Substitutions in an antibody Fv directed at a Williamsia DUF3263 protein

The target is a DUF3263 domain-containing protein from Williamsia, possibly a single domain of it. The site centres on a helix near its C-terminus, where arginines lie beside a tryptophan and a leucine.

Target sequence: MFAMSLKPQQQQMVEFESHWYQFGGGPSDQIRERFGMPVRDFFAELNNIVDEEPPSSLNPHDVERMRGVIRRRLWLAS

Starting Fv: VH: QVQLVQSGAEVKKPGASVKVSCKAFGYTFLDYVMHWVRQAPGQGLEWVGWIYPNTGQTRYAQKFQGRVTMTRDTSISTAYMELSRLRSDDTAVYYCARFGITELKGMDSWGQGTMVTVSS VL: DIQMTQSPSSVSASVGDRVTIACQASQYIEDALNWYQQRPGKAPQLLIYKASNLESGVPSRFSGSGSGTDFTLTINSLQPEDFATYYCQQDLTNRLTFGGGTKLEIK

The two are predicted to dock like this:
Amino acid sequence: MFAMSLKPQQQQMVEFESHWYQFGGGPSDQIRERFGMPVRDFFAELNNIVDEEPPSSLNPHDVERMRGVIRRRLWLAS
Amino acid sequence: QVQLVQSGAEVKKPGASVKVSCKAFGYTFLDYVMHWVRQAPGQGLEWVGWIYPNTGQTRYAQKFQGRVTMTRDTSISTAYMELSRLRSDDTAVYYCARFGITELKGMDSWGQGTMVTVSS
Amino acid sequence: DIQMTQSPSSVSASVGDRVTIACQASQYIEDALNWYQQRPGKAPQLLIYKASNLESGVPSRFSGSGSGTDFTLTINSLQPEDFATYYCQQDLTNRLTFGGGTKLEIK
Repeated sequence: MFAMSLKPQQQQMVEFESHWYQFGGGPSDQIRERFGMPVRDFFAELNNIVDEEPPSSLNPHDVERMRGVIRRRLWLAS
Repeated sequence: QVQLVQSGAEVKKPGASVKVSCKAFGYTFLDYVMHWVRQAPGQGLEWVGWIYPNTGQTRYAQKFQGRVTMTRDTSISTAYMELSRLRSDDTAVYYCARFGITELKGMDSWGQGTMVTVSS
Repeated sequence: DIQMTQSPSSVSASVGDRVTIACQASQYIEDALNWYQQRPGKAPQLLIYKASNLESGVPSRFSGSGSGTDFTLTINSLQPEDFATYYCQQDLTNRLTFGGGTKLEIK
């Protein structure tokens, strides 16, 4: 698995969701407004980011909680 | 303590509609998807659909599309399933079951079931 | 939709036996597989989620394994209260599907 450098927007997406995952994930209107993308695309990209390069600032337990929320939001948006 | 309490048994004639309720206790109603699952006598479990109480968004199994409507009333933490144009093979026990958004668990709490009998 | 195939459809076993129930998905579902127990006349109860995680209060004689398409539920040292029907169910997609069930009879 390749380690990847995150683009600035990708870093902002991770930071945003690091706040929101414990509340069920980022609000749909804020995602569209702040990131200019559909909710499904936001969580799909974030799912790939966290799968390949889990945020080093979160312990493994919190990473798993965040993954769970991302998966469920992608599940809902599909 | 998490609990889902469903409305009582119903007896209906073919062509009628039925509306089953599921009242949630002991958890934040908006944070969980509510599934509806049915079971015909002597048969297995069949997924009917889900509603997300937070948004009202729904998804239905293909065979029920056009005959089922799932709604909720967030002020009383209650989900509803209405099945129309009933026929005898809709006779089943109908269950509600919660499904977490923030937890990667399955359907971890179920209602007691509502028997719906459709007969002439 | 993802089809879930359980085998066997029924099994008779004695108290103390080890029983294995299989569940196969028609496509890869990662570990998105849950197991339920349904005793006669009762609502189903969650046993195992995410293929191998025991739900709170479930006896340790139950275990789940597998990933991808092939999953198993194992009951070690079968007890009389384990007489029930068991269902697998996938939640990878937002159109959930159940297996056909496996009825376990104590003989």

Every structure and outcome here comes from computation, and none from a measurement of affinity. Numbering is sequential along each chain. Binder residues are marked VH or VL, and unmarked residues belong to the target. Each variant is built on the best design so far, called the template.

1. The variant combines G to A at VH position 100, in CDR-H3, with N to D at VL position 94, in CDR-L3. The glycine backbone hydrogen-bonds to R72, while the asparagine rests against W75 and bonds to its backbone. Against the template, the prediction is far worse, and both substitutions are dropped. No reliable bound arrangement emerges. An aspartate side chain cannot donate a hydrogen bond as the amide can, which may matter, but the alanine could also contribute.

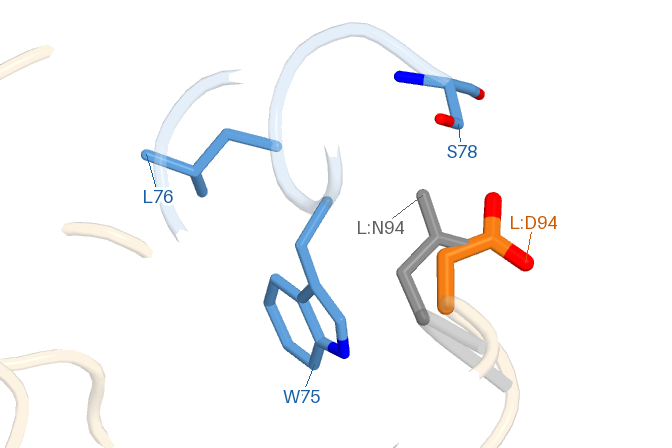
N to D at VL position 94 is overlaid on the template's pose, with the old side chain gray, the new one orange, and target W75, L76 and S78 blue. Each close-up shows one of several predicted models, with close polar atoms joined by dashes; only those that persist from model to model count as bonds in the text.

2. N to Q at VH position 54 lengthens a CDR-H2 residue that has no persistent contact with the target. In the model, the variant looks like neither a better nor a worse binder than the template, which stays. The glutamine also finds no lasting partner, probably explaining the indifference, although the VH E103 backbone gains a hydrogen bond to R72.

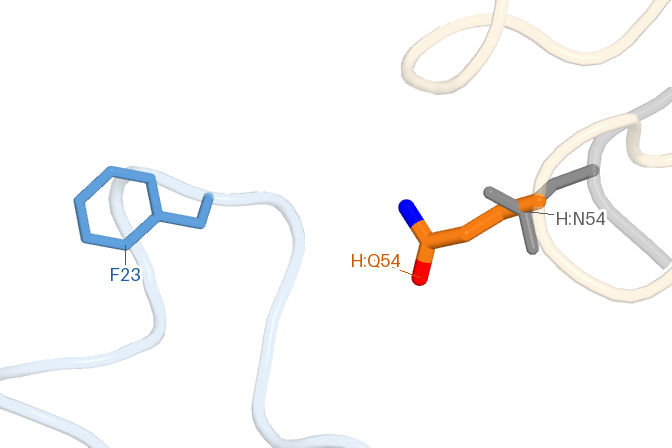
N to Q at VH position 54 is shown with target F23.

3. W to I at VH position 50 replaces a CDR-H2 ring that lies against W75 and L76. Bearing this substitution, the Fv is predicted to bind far less strongly, so the tryptophan is kept. The complex can no longer be modelled with confidence. Isoleucine probably lacks the broad face needed to cover both hydrophobic residues.

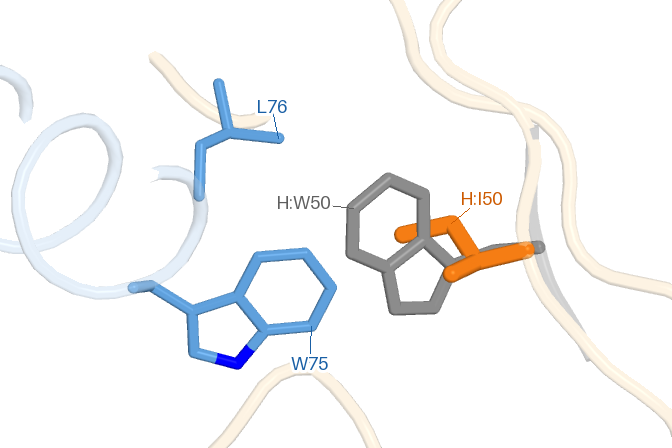
W to I at VH position 50 is overlaid on the template's pose beside target W75 and L76.

4. F to M at VH position 99 accompanies G to P at VH position 100. The phenylalanine contacts R72 and W75, and the glycine makes its backbone bond to R72. The pair renders the Fv a stronger predicted binder and enters the template. Methionine keeps both contacts, while proline only grazes R72. VH L104 gains contact with R71, and VH I101 leaves L76. A flexible side chain beside a stiffer backbone may fit the helix better, though neither substitution can be credited alone.

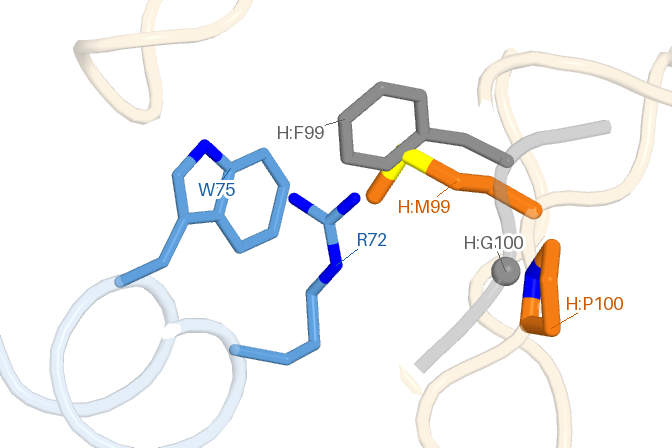
F to M at VH position 99 and G to P at VH position 100 appear with target R72 and W75.

5. This variant carries R to L at VH position 59, M to Y at VH position 99 and N to I at VL position 94. The CDR-H2 arginine bonds to the S78 backbone, the methionine contacts R72 and W75, and the asparagine bonds to the backbones of W75 and S78. Predicted binding is far down relative to the template, which is retained. The model gives no dependable placement for the Fv. Removing hydrogen-bond donors facing the target's terminus is a plausible cause, as is crowding by the tyrosine.

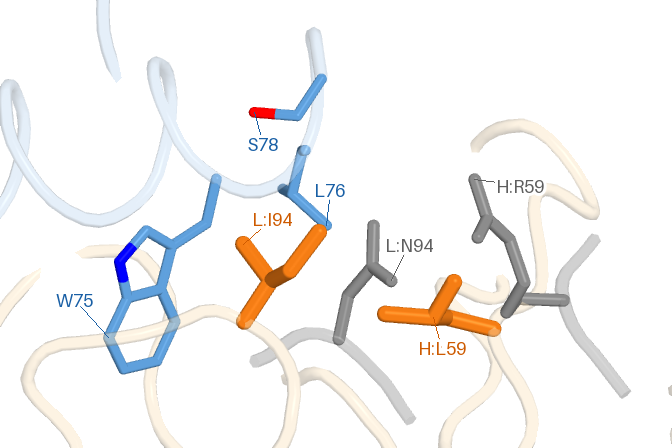
N to I at VL position 94 and R to L at VH position 59 appear with target W75, L76 and S78.

6. L to W at VH position 104 enlarges a CDR-H3 residue that touches G68 and R71. The computed outcome, with the template as the point of comparison, is a gain, and the tryptophan is carried forward. Its ring spans G68, R71, R72 and W75. VL E30 gains a salt bridge to R71, while VH H35 loses contact with W75. The absence of a side chain at G68 probably leaves room for an indole, whose face suits both arginine and aromatic neighbours.

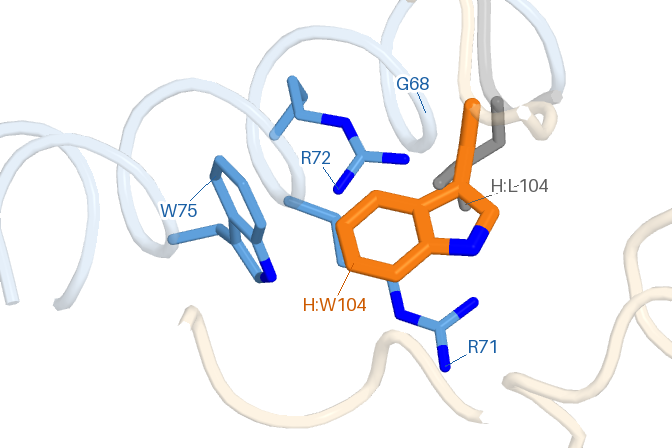
L to W at VH position 104 is shown with target G68, R71, R72 and W75.

7. L to Y at VL position 92 alters a CDR-L3 residue that only brushes R71 and W75. Variant and template are predicted to be equivalent, and the leucine remains. Tyrosine makes only glancing contact with W75, while VL N94 adds a hydrogen bond to S78. The side chain seems too peripheral for a ring to help.

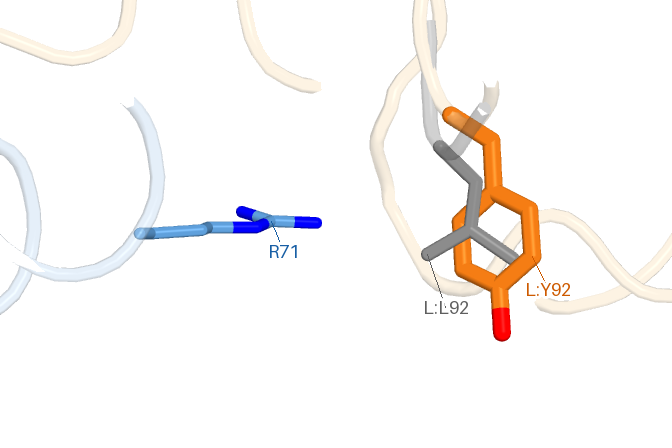
L to Y at VL position 92 is shown with target R71.

8. T to V at VL position 93 removes a hydroxyl from a CDR-L3 residue whose backbone bonds to W75. The modelled variant looks no stronger or weaker than the template and is not adopted. Valine preserves the bond, presumably because a main-chain contact has no need of the hydroxyl.

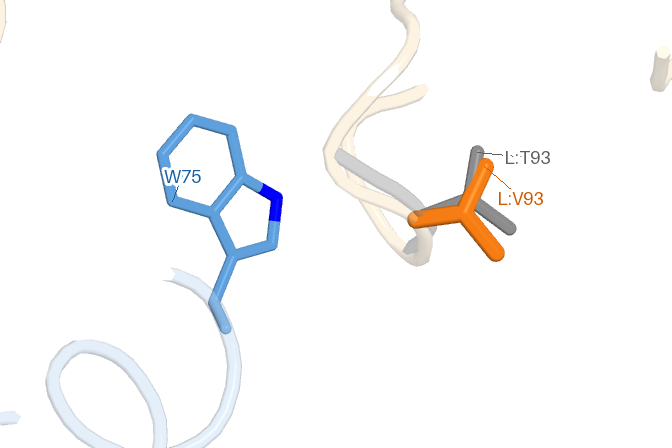
T to V at VL position 93 is shown with target W75.

9. W to Y at VH position 50 and Y to S at VH position 52 join A to D at VL position 32. In CDR-H2, the tryptophan covers W75 and L76 and the tyrosine touches L76. The CDR-L1 alanine scarcely reaches R71. Bearing these substitutions, the Fv is expected to bind less strongly, and the template stands. VH Y50 retains both partners, but VH S52 loses L76, which VH V33 and VH I101 now touch. VL D32 forms a salt bridge with R71, yet VL E30 and VL D31 lose theirs, and the positive VL K50 lies close to that arginine. Reduced aromatic cover and rearranged charge pairing may both contribute.

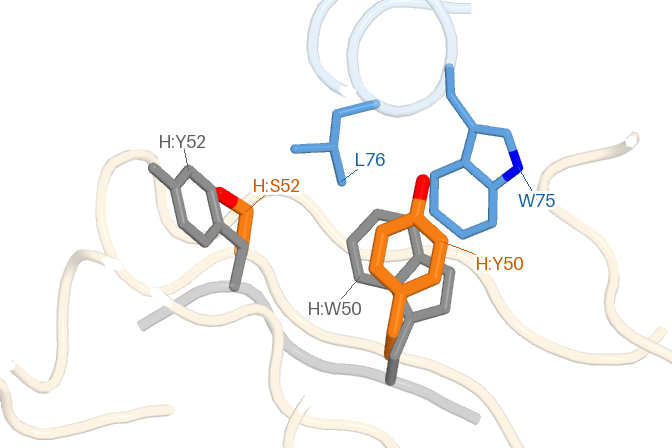
W to Y at VH position 50 and Y to S at VH position 52 appear with target W75 and L76.

10. Q to W at VH position 57 replaces a CDR-H2 amide that bonds to the L76 backbone. The substitution renders the Fv neither more nor less potent in predicted binding, and the glutamine stays. Tryptophan lies against V39, L76 and A77, and VH V33 meets L76. The added packing may simply offset the lost hydrogen bond.

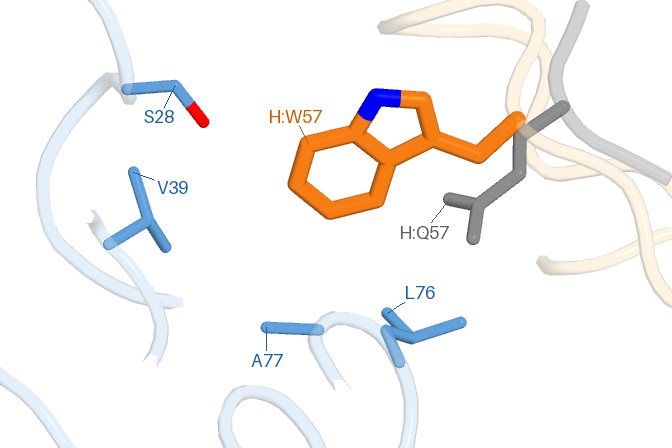
Q to W at VH position 57 is shown with target S28, V39, L76 and A77.

11. L to G at VL position 96 removes a CDR-L3 side chain that touches W75. Computed binding is flat relative to the template, which is unchanged. Glycine makes no lasting contact, but VH H35 returns to W75 and may compensate.

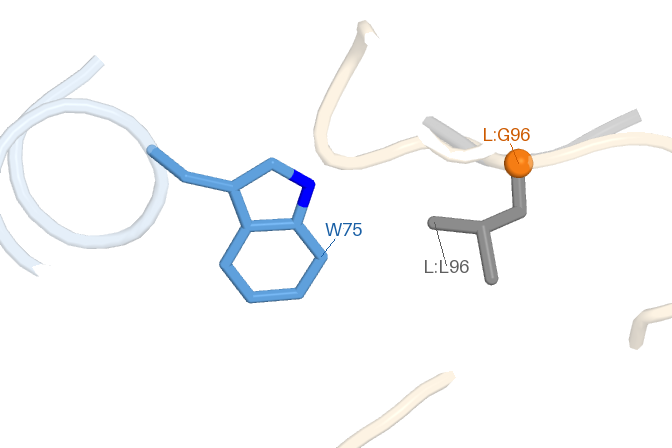
L to G at VL position 96 is shown with target W75.

12. The variant combines D to A at VH position 31, N to Q at VH position 54 and I to V at VH position 101. The CDR-H1 aspartate grazes F23, the asparagine has no regular partner, and the CDR-H3 isoleucine contacts G24 and R72. The predicted outcome is a gain over the template, and all three are carried forward. Alanine still only skims F23, glutamine bonds to the backbone and side chain of S28, and valine touches G24, R72, R73 and L76. VH V33 also meets L76, and VL N94 adds a bond to S78. The smaller residues may let the loops settle closer. Since the glutamine made no clear difference in variant 2, any benefit from it appears to depend on its surroundings.

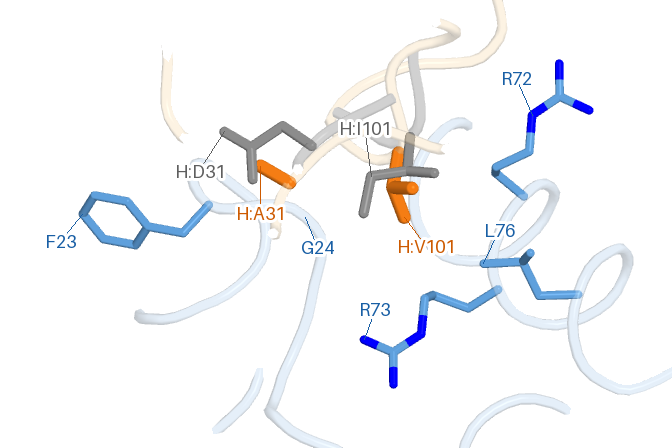
I to V at VH position 101 and D to A at VH position 31 appear with target F23, G24, R72, R73 and L76.

13. V to M at VH position 33 lengthens a CDR-H1 residue that rests on L76. Set against the template, the variant is predicted to be far worse and is discarded. Methionine reaches R72, W75 and L76, and the VL L92 backbone gains a bond to W75, but VH M99 loses its contact with W75. The longer chain probably intrudes on space that is already well filled, so touching more residues need not mean a better fit.

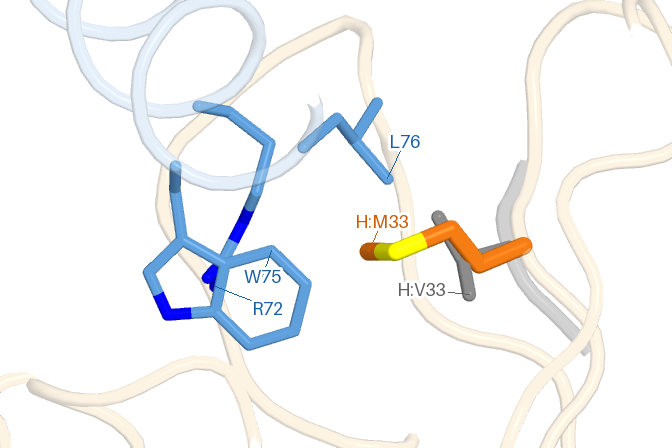
V to M at VH position 33 is shown with target R72, W75 and L76.

14. A to W at VH position 31 accompanies W to I at VH position 50 and Q to R at VH position 54. The alanine skims F23, the tryptophan covers W75 and L76, and the glutamine bonds to S28. In the prediction this looks like a far worse binder than the template, which stays. No trustworthy model of the complex results. The isoleucine was very damaging alone in variant 3 and may suffice to explain the loss, leaving the other substitutions unjudged.

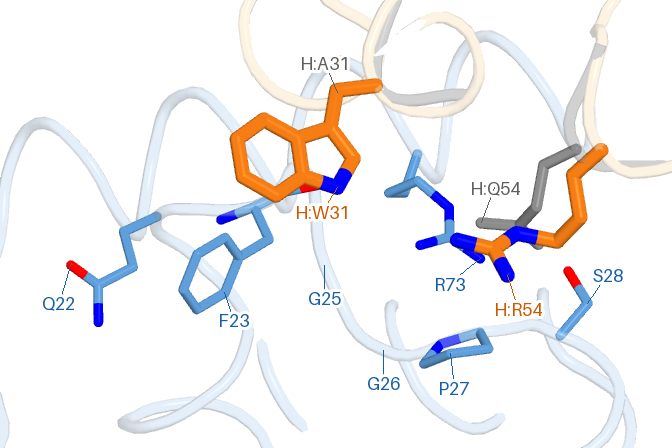
Q to R at VH position 54 and A to W at VH position 31 are overlaid on the template's pose, with target residues including F23, S28 and R73.

15. D to Y at VL position 91 is paired with N to S at VL position 94, both in CDR-L3. The aspartate forms a salt bridge with R72 and a backbone bond to W75, while the asparagine bonds to W75 and S78. Bearing both substitutions, the Fv is predicted to bind far less strongly, and neither is kept. Tyrosine preserves only the backbone bond, and serine touches W75 without the amide's hydrogen bonds. VH W50 loses W75, VH Q54 trades S28 for R73, and VL E30 loses R71. Removing the polar anchors seems to shift the whole interface, though their separate shares are unknown.

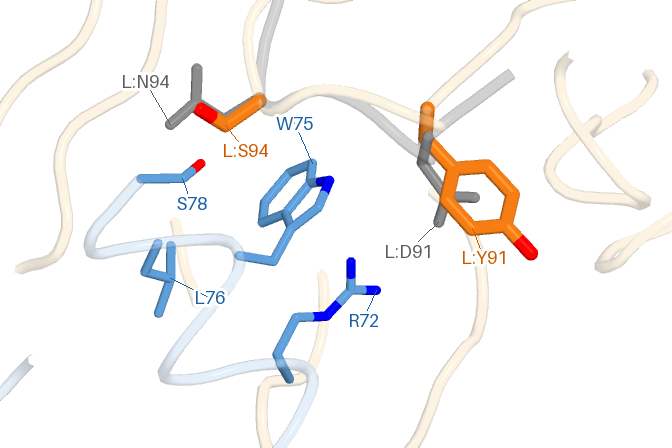
N to S at VL position 94 and D to Y at VL position 91 appear with target R72, W75, L76 and S78.

The best design is variant 12, which inherits the substitutions of variants 4 and 6. It differs from the start by VH A31, VH Q54, VH M99, VH P100, VH V101 and VH W104. Its predicted binding is far better, and its interface is modelled with confidence.

Final Fv: VH: QVQLVQSGAEVKKPGASVKVSCKAFGYTFLAYVMHWVRQAPGQGLEWVGWIYPQTGQTRYAQKFQGRVTMTRDTSISTAYMELSRLRSDDTAVYYCARMPVTEWKGMDSWGQGTMVTVSS VL: DIQMTQSPSSVSASVGDRVTIACQASQYIEDALNWYQQRPGKAPQLLIYKASNLESGVPSRFSGSGSGTDFTLTINSLQPEDFATYYCQQDLTNRLTFGGGTKLEIK

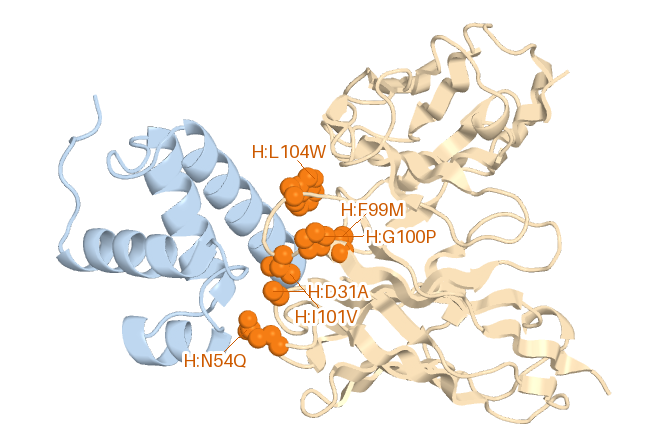
The final complex shows the target in pale blue and the binder in pale orange, with side chains that differ from the start as orange spheres.

The predictions favor a closely fitted hydrophobic surface around W75 and L76. Tryptophans at VH positions 50 and 104 have the clearest support, the latter also covering R71 and R72, and VH position 33 is better served by compact valine than by methionine. VH M99, VH P100 and VH V101 suit the helix, and VH Q54 reaches S28, although each gains only in combination.

Around this core, the favored design offers acids to the arginines, with VL E30 and VL D31 facing R71 and VL D91 facing R72. VL N94, VH Q57 and VH R59 supply hydrogen bonds to the target's terminal backbone. Every variant that replaces VL N94 fares far worse, though none changes it alone. VL positions 92, 93 and 96 and VH position 57 tolerate the substitutions tried, without benefit. The predictions argue against removing the ring at VH position 50, crowding VH position 33, or giving up the polar anchors of CDR-L3.